# Fitting a minibinder to a TatD family deoxyribonuclease

A tryptophan sits on a loop of the target, a bacterial TatD family deoxyribonuclease, in a site that mixes aromatic and charged side chains. Facing it is a 69-residue minibinder with three helices and a tail. All structures and binding outcomes here, however believable, are computed rather than measured.

Target: MDKYTDEELVGVLETIERQRILTFGVSIDVPSFVRTEKIATRSEFVVPSFGVHPWEAPAYANAIDDLDGCVERSPMIGEIGLDYRFVEDERLYPAQRQVFERLLDLARDQDKIVSVHCTGAERDTADHLARSGIDRGIIHWYSGPLDILGQLIETGLMFSVGVEVLRSDHIRDVARAIPADRLLTETDNPGGLRWLTGETGYPALIGDILDELSDVRGVIRNELLATVRNNMTRLIENDAHLRPWLAKLDA

Starting binder: SEEEEFVKLVRKIRREVLEEYEKTGSFPEAVKRVMERYKEEMRRSKAVRIAFYKIWKIYGGGVFQPPLN

Here is the predicted structure of the unmutated complex.
Amino acid sequence: MDKYTDEELVGVLETIERQRILTFGVSIDVPSFVRTEKIATRSEFVVPSFGVHPWEAPAYANAIDDLDGCVERSPMIGEIGLDYRFVEDERLYPAQRQVFERLLDLARDQDKIVSVHCTGAERDTADHLARSGIDRGIIHWYSGPLDILGQLIETGLMFSVGVEVLRSDHIRDVARAIPADRLLTETDNPGGLRWLTGETGYPALIGDILDELSDVRGVIRNELLATVRNNMTRLIENDAHLRPWLAKLDA
Amino acid sequence: SEEEEFVKLVRKIRREVLEEYEKTGSFPEAVKRVMERYKEEMRRSKAVRIAFYKIWKIYGGGVFQPPLN
Repeated sequence: MDKYTDEELVGVLETIERQRILTFGVSIDVPSFVRTEKIATRSEFVVPSFGVHPWEAPAYANAIDDLDGCVERSPMIGEIGLDYRFVEDERLYPAQRQVFERLLDLARDQDKIVSVHCTGAERDTADHLARSGIDRGIIHWYSGPLDILGQLIETGLMFSVGVEVLRSDHIRDVARAIPADRLLTETDNPGGLRWLTGETGYPALIGDILDELSDVRGVIRNELLATVRNNMTRLIENDAHLRPWLAKLDA
Repeated sequence: SEEEEFVKLVRKIRREVLEEYEKTGSFPEAVKRVMERYKEEMRRSKAVRIAFYKIWKIYGGGVFQPPLN
């Protein structure tokens, strides 16, 4: 949510309200969360989510206790995790692990859903999750080995399939391997992705992702979307922290 | 390999976006500036479009859910 300009947000929030789209506004750092909280006051369907993305983790490793207030205010935690693929400097990896471990501990202790990034760090991520006892969350765009996917499936977490399904046989194998009751994906962003996916003269990537997932799994798009809705509903319907937003969807 | 080239592409775009983010304090402005540099490559290459979509979603897309009804 905080990645839209102030101008873009007017149309995005109008669409969210009109269509009653439950929206999880994940964050990458403290300023991102503060802005996302402010945006969430302008909508009944935007859930602010605090997280320190692994790309931002080095800024917080020496101030880790300062995160507690943001976590306490946040109904769910994300984006958090590890990235050893797109972060090339291995000297930054200890900072990622420190921040990730802290945020997992807080999420567990407060019984909050997590959204996890684990690119290039899949074994370490699985080890951290197993030690934490977290069993409600989303592995965001899993791209790692199938054996570690098998370990993560045993935790009870959901898996979203990312844009690389359009280019990678490995990601297609991942998409095939995720149990139907653990599969998530994203739908079209209200107004926000058009400049990236279609409005600027490019084909819409979201539609392509949904078509590829349908083909890989052997189901039509509407059946795929129904599966994803059911999985998301099971993830969140009894969550005490999300109840205020779920009550508004029912009203 | 094709995968190695894609990883190099994403790393390059990530660095450029982070540099613009440091200058502007605005992630959507940073992405738009870098996308303009790659405008022709985005028209010609699905891999370049996928790389930008990946950066956008990692940093800013949020998790949007289908309507629950």

Each mutant is made from the working design, the best binder so far. Edited residues always belong to the binder.

## Helices 1 and 3 against the target's loops

Q: Glu3 in helix 1 forms salt bridges with target Arg85 and Arg167, and Tyr59 in helix 3 rests against target Ile28 and Trp55. If we introduce Glu3→Asn and Tyr59→Lys, should we expect improvement?

A: No, expect a decline. Asn3 only grazes Arg167, while Lys59 pairs with target Glu56 but leaves Trp55. The lost bridges or the lost aromatic contact could each be responsible.

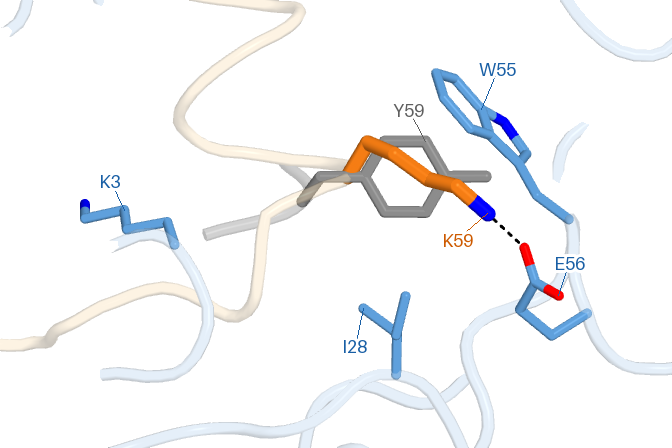
Tyr59→Lys, with the old side chain gray, the new one orange, and target residues including Ile28, Trp55 and Glu56 blue. Dashes in these pictures mark polar contacts in a single prediction; the text follows the consensus of the predictions, so the two can differ.

Q: Lys54 in helix 3 lies against target Phe86 and Trp141 and bridges to Glu164. Does Lys54→Met help or hurt?

A: It is predicted to help, and this becomes the working design. The binder shifts, and Met54 keeps both rings while adding target Val163. An uncharged, flexible chain probably suits these hydrophobic neighbours enough to outweigh the lost salt bridge.

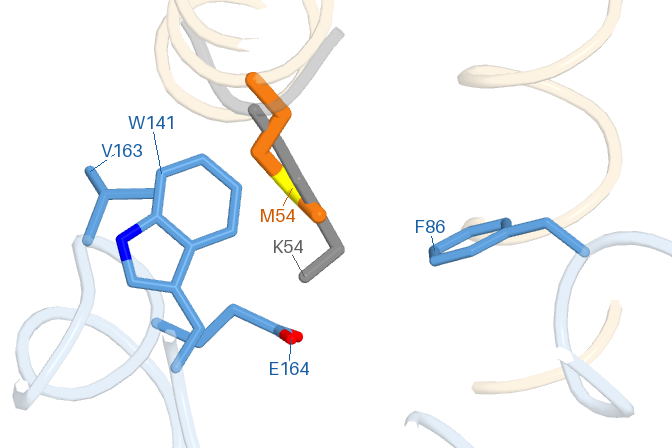
Lys54→Met among target Phe86, Trp141, Val163 and Glu164.

## The tail and the flanking contacts

Q: In helix 3, Ala47 skims target Arg167, and Lys57 meets target Trp141 and Glu186. Phe64 in the tail makes only faint contact. Do Ala47→Asn, Lys57→Arg and Phe64→Leu undermine the working design?

A: No, they are predicted to build on it, and all are carried forward. Asn47 remains marginal, while Arg57 retains the Glu186 salt bridge and reaches target Leu193. Leu64 settles against target Phe24 and Val26, pairing backbones with Phe24. Better seating along this strand may contribute, though no edit is tested alone.

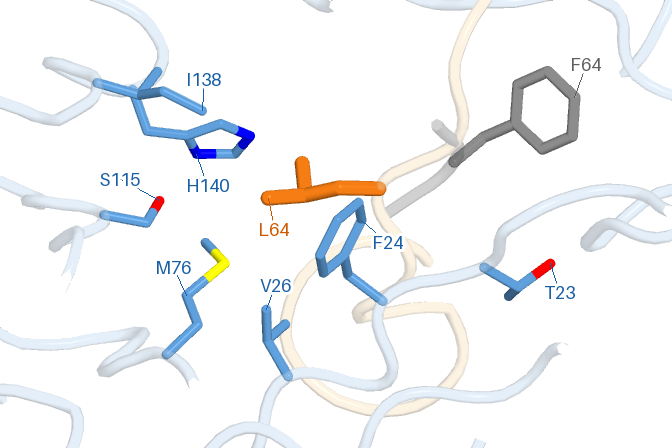
Phe64→Leu near target Thr23, Phe24 and Val26.

Q: Tyr21 in helix 1 touches target Lys3. In the tail, Gly62 pairs backbones with target Val26, and Pro67 meets target Thr187, Val228 and Arg229. Up, down, or flat: binding after Tyr21→Gln, Gly62→Trp and Pro67→Tyr?

A: Flat, by prediction, so the edits are dropped. The binder repositions, with Trp62 reaching target Glu79, Ser115 and His140, Tyr67 adding target Leu225, and Gln21 disengaging. Gains and losses may cancel.

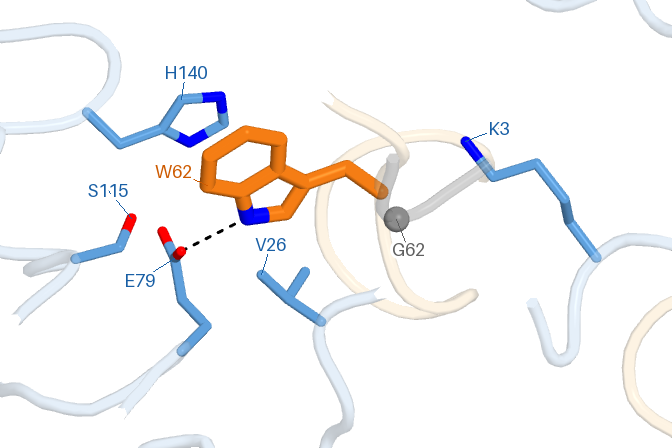
Gly62→Trp with target Val26, Glu79, Ser115 and His140.

Q: Phe6 in helix 1 leans on target Arg167. In helix 2, Pro28 has no lasting partner and Met35 touches target Thr200. Do Phe6→Tyr, Pro28→Asn and Met35→Ile strengthen binding?

A: No, predicted binding gets weaker. Tyr6 and Asn28 hydrogen-bond to target Glu164 and Glu8 respectively, while Ile35 hardly reaches the surface. The new bonds may not repay the cost of stripping water from polar groups.

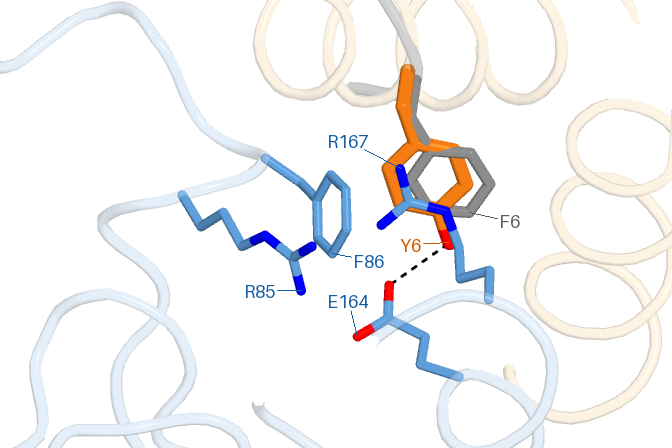
Phe6→Tyr beside target Phe86, Glu164 and Arg167.

Q: Gly60, ending helix 3, brushes target Met1 and Tyr4, and Gln65 in the tail hydrogen-bonds to target Thr23 and Asn189. Should we expect Gly60→Asn and Gln65→Ile to improve the binder?

A: No, expect no meaningful change, and the working design stands. Asn60 rests on Tyr4, and Ile65 meets target Leu22, Phe24 and Met232. Hydrophobic contact seems to make up for the lost hydrogen bonds in this combination.

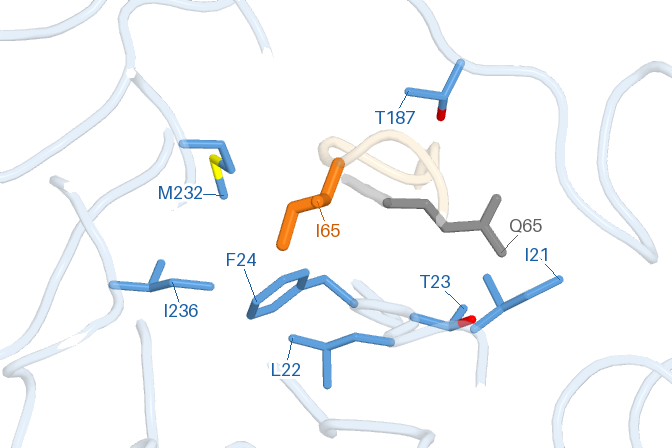
Gln65→Ile with target Leu22, Thr23, Phe24 and Met232.

Q: Binder Pro28 is unengaged, Met35 touches target Thr200, and Val63 in the tail meets target Met1 and Thr23. Do Pro28→Ile, Met35→Glu and Val63→His help or hurt?

A: Neither, in the prediction, so none is kept. Ile28 finds target Asp2, Glu35 hydrogen-bonds to target Tyr202, and His63 turns to target Leu193. These new contacts appear to be worth about as much as those given up.

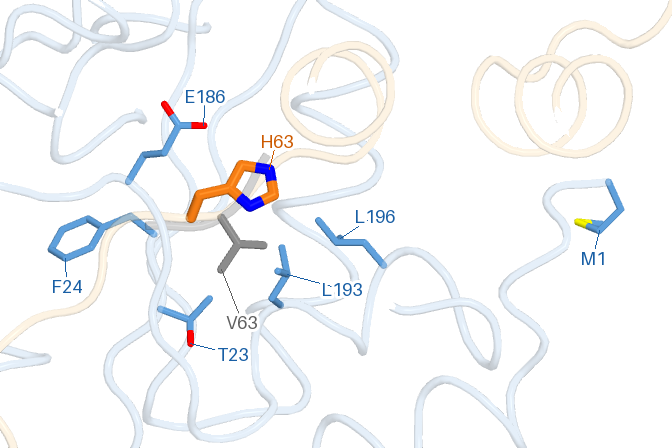
Val63→His near target Met1, Thr23 and Leu193.

## Around the target's Arg85, Phe86 and Val163

Q: Binder Glu3 bridges to target Arg85 and Arg167, and Ile50 in helix 3 covers target Val163 and Arg167. Leu68 in the tail meets target Ile21, Asn189 and Pro190. Do Glu3→Leu, Ile50→Val and Leu68→Ala undermine the working design?

A: Yes, they are predicted to undermine it. Leu3 touches Arg85 but cannot pair with its charge, and Ala68 loses most of its hold. Val50 keeps the same partners, making the other two edits likelier causes.

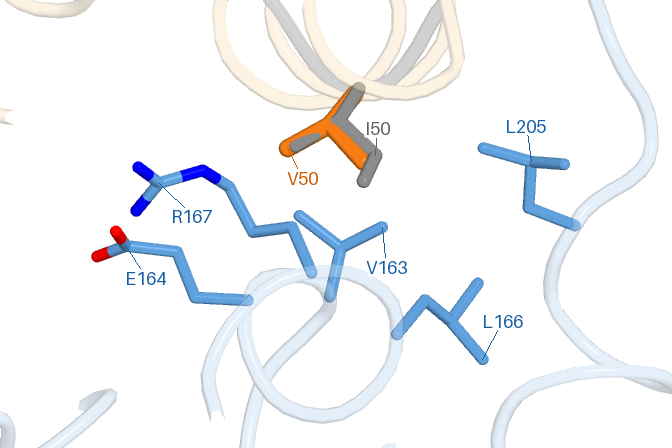
Ile50→Val beside target Val163 and Arg167.

Q: In helix 1, Glu2 grazes target Arg167 and Val10 contacts target Phe86. Binder Leu64 lies on target Phe24 and Val26. Do Glu2→Pro, Val10→Trp and Leu64→Tyr strengthen binding?

A: No, predicted binding gets much weaker. Pro2 stays peripheral, Trp10 adds target Trp55, and Tyr64 leaves Val26. The binder shifts, and its Arg11 and Arg14 lose Phe86 and Trp55 respectively, suggesting that one or both new rings crowd the interface.

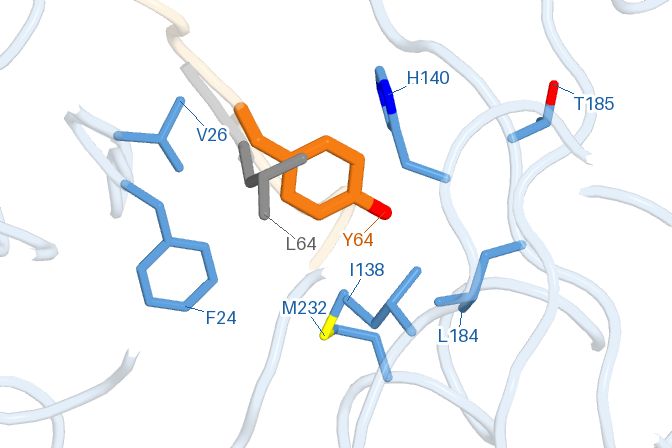
Leu64→Tyr with target Phe24, Val26 and His140.

Q: Arg14 in helix 1 touches target Trp55. Tyr53 in helix 3 nestles among target Trp141, Val163, Tyr202, Leu205 and Ile206, hydrogen-bonding to Glu186. Up, down, or flat: binding after Arg14→Gln and Tyr53→Trp?

A: Down, as modelled. Gln14 retains Trp55. Binder Trp53 finds other hydrophobic neighbours but loses Trp141 and the bond to Glu186, so this pocket may prefer tyrosine's smaller ring and hydroxyl.

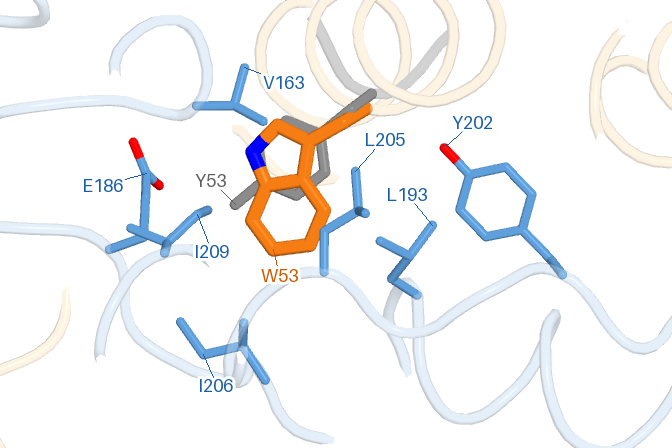
Tyr53→Trp among target Val163, Glu186, Tyr202 and Leu205.

Q: Val7 in helix 1 sits against target Arg85 and Phe86, and binder Gln65 hydrogen-bonds to target Thr23 and Asn189. If we introduce Val7→Tyr and Gln65→Val, should we expect improvement?

A: No, expect a decline. Tyr7 hydrogen-bonds to Arg85, which loses its salt bridge with binder Glu3. Val65 meets target Leu22, Phe24 and Met232, as the tolerated isoleucine does, so suspicion falls more on the bulky Tyr7.

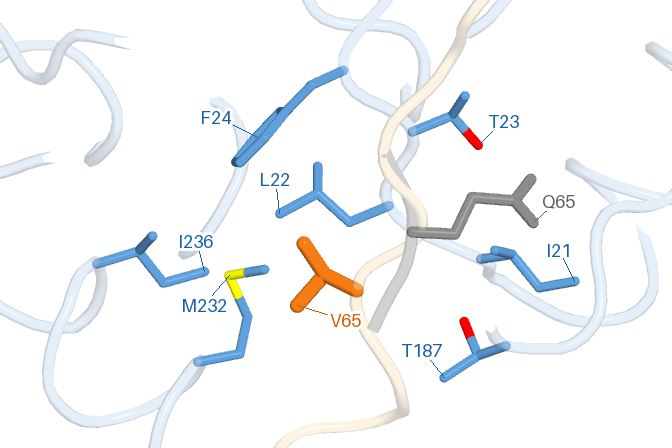
Gln65→Val near target Leu22, Phe24 and Met232.

Q: Binder Glu3 pairs with target Arg85 and Arg167, and Gly61, starting the tail, skims target Tyr4 and Leu193. Do Glu3→Tyr and Gly61→Leu help or hurt?

A: They are predicted to hurt badly. Tyr3 replaces the salt bridges with a hydrogen bond to Arg85, Leu61 finds no firm seat, and the binder moves. Lost charge pairing and a less flexible tail could both contribute.

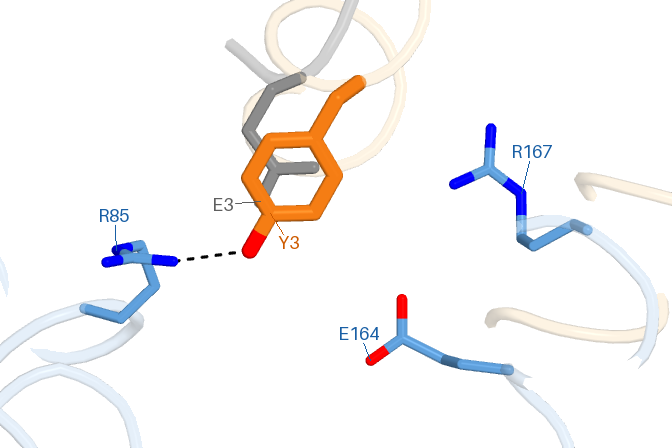
Glu3→Tyr with target Arg85, Glu164 and Arg167.

Q: Binder Val7 contacts target Arg85 and Phe86. Does Val7→Ile alone undermine the working design?

A: Yes, the prediction says it does. Ile7 keeps both partners, so its own contacts do not explain the decline. Binder Arg11 loses Phe86, and the tail loses backbone hydrogen bonds to target Asn189, hinting that even a little extra bulk disturbs the fit.

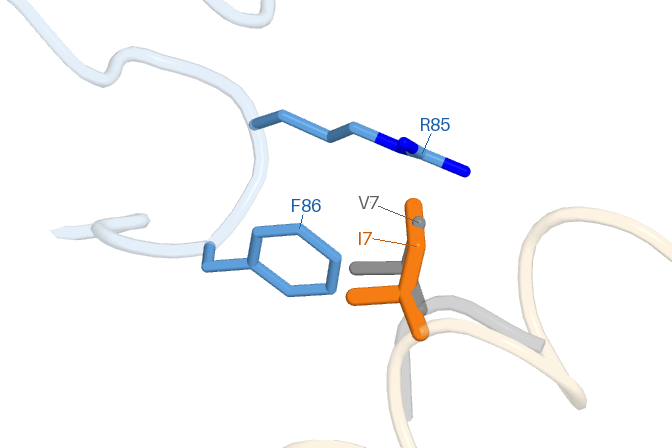
Val7→Ile beside target Arg85 and Phe86.

Q: In helix 3, Arg49 brushes target Leu205, Tyr53 fills the pocket by target Trp141 and Glu186, and Trp56 meets target Tyr4 and Leu196. Do Arg49→Lys, Tyr53→Leu and Trp56→Tyr strengthen binding?

A: No, computed binding weakens. Lys49 stays marginal, and Tyr56 trades Tyr4 for a hydrogen bond to the backbone of target Lys3. Leu53, like tryptophan at this position, loses Trp141 and the Glu186 bond, which again suggests a preference for tyrosine.

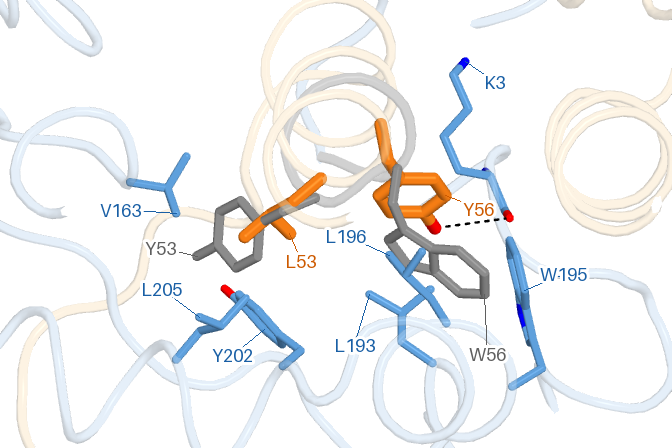
Tyr53→Leu and Trp56→Tyr with target Lys3, Val163, Leu196 and Leu205.

## Near the target's Lys3, Trp55 and Glu56

Q: Binder Tyr21 touches target Lys3, Gly25 in the loop after helix 1 has no regular partner, and Leu64 rests on target Phe24 and Val26. Up, down, or flat: binding after Tyr21→Trp, Gly25→Leu and Leu64→Val?

A: Flat, as computed, leaving the working design unchanged. Trp21 keeps Lys3, Leu25 stays free, and Val64 moves to the target loop from Thr187 to Pro190. The tail apparently has more than one workable placement.

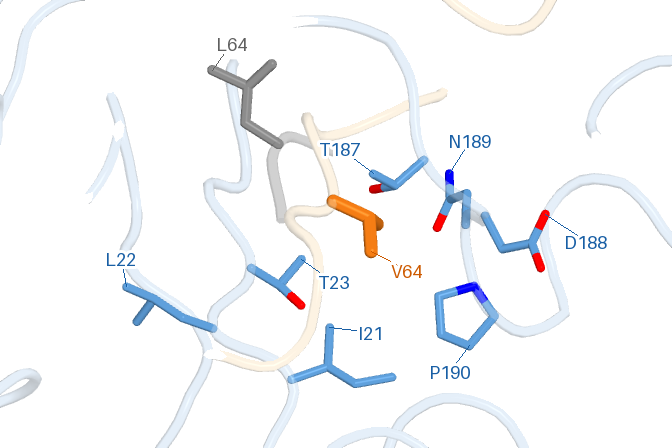
Leu64→Val near target Thr187, Asp188, Asn189 and Pro190.

Q: Phe27 in helix 2 touches target Lys3, while binder Tyr59 meets target Ile28 and Trp55 and hydrogen-bonds to Glu56. Should we expect Phe27→Lys and Tyr59→Trp to improve the binder?

A: Yes, improvement is expected, and both edits are kept. Lys27 forms a salt bridge with Glu56, and Trp59 retains Trp55 and the Glu56 hydrogen bond. The binder shifts, its Val63 and Gln65 pairing backbones with target Val26 and Phe24. Unlike Tyr59→Lys, this pair offers Glu56 a positive charge without sacrificing a ring, which may explain the gain.

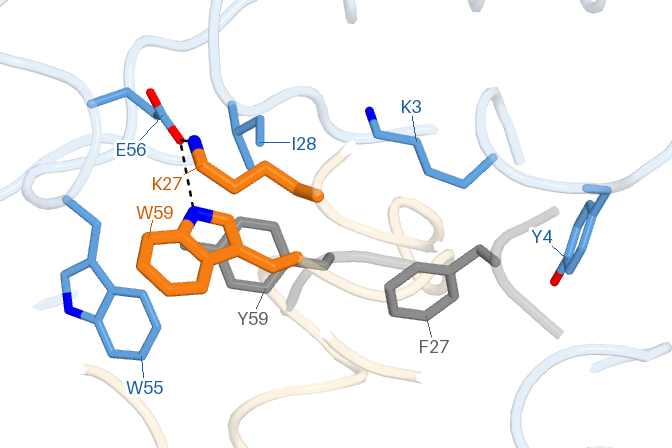
Tyr59→Trp and Phe27→Lys with target Lys3, Ile28, Trp55 and Glu56.

## What this target wants from a binder

The best design overall carries Phe27→Lys, Ala47→Asn, Lys54→Met, Lys57→Arg, Tyr59→Trp and Phe64→Leu. It is predicted to be far better than the start, with a confidently modelled interface.

Final binder: SEEEEFVKLVRKIRREVLEEYEKTGSKPEAVKRVMERYKEEMRRSKNVRIAFYMIWRIWGGGVLQPPLN

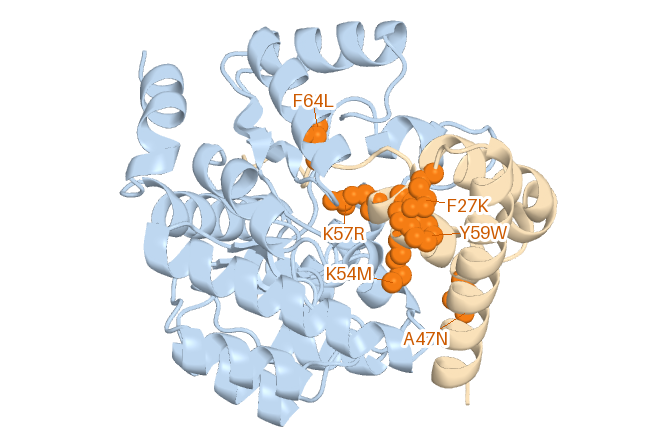
The final complex, with the target pale blue, the binder pale orange, and side chains that differ from the start as orange spheres.

On helix 3, the predictions favor methionine over lysine at position 54, against target Phe86, Trp141 and Val163. This is the only gain traced to a single edit. Combined edits point to tyrosine at 53 and a positive side chain at 57, both reaching target Trp141 and Glu186. They also favor a hydrogen-bonding aromatic at 59, beside target Trp55 and Glu56, supported by lysine at 27 in helix 2.

On helix 1, the predictions favor glutamate at 3, facing target Arg85 and Arg167, and compact valines at 7 and 10 against target Phe86. In the tail, they favor backbone pairing with target Phe24 and Val26, glycine at 61, and a modest aliphatic side chain at 64.

The changes they suggest avoiding are removing the charge at 3, enlarging 7 or 10, replacing Tyr53, and placing a ring at 64. Of these, only enlarging 7 is tested alone. Extra contacts by themselves are a poor guide, since several mutants gain them with no rise in predicted binding.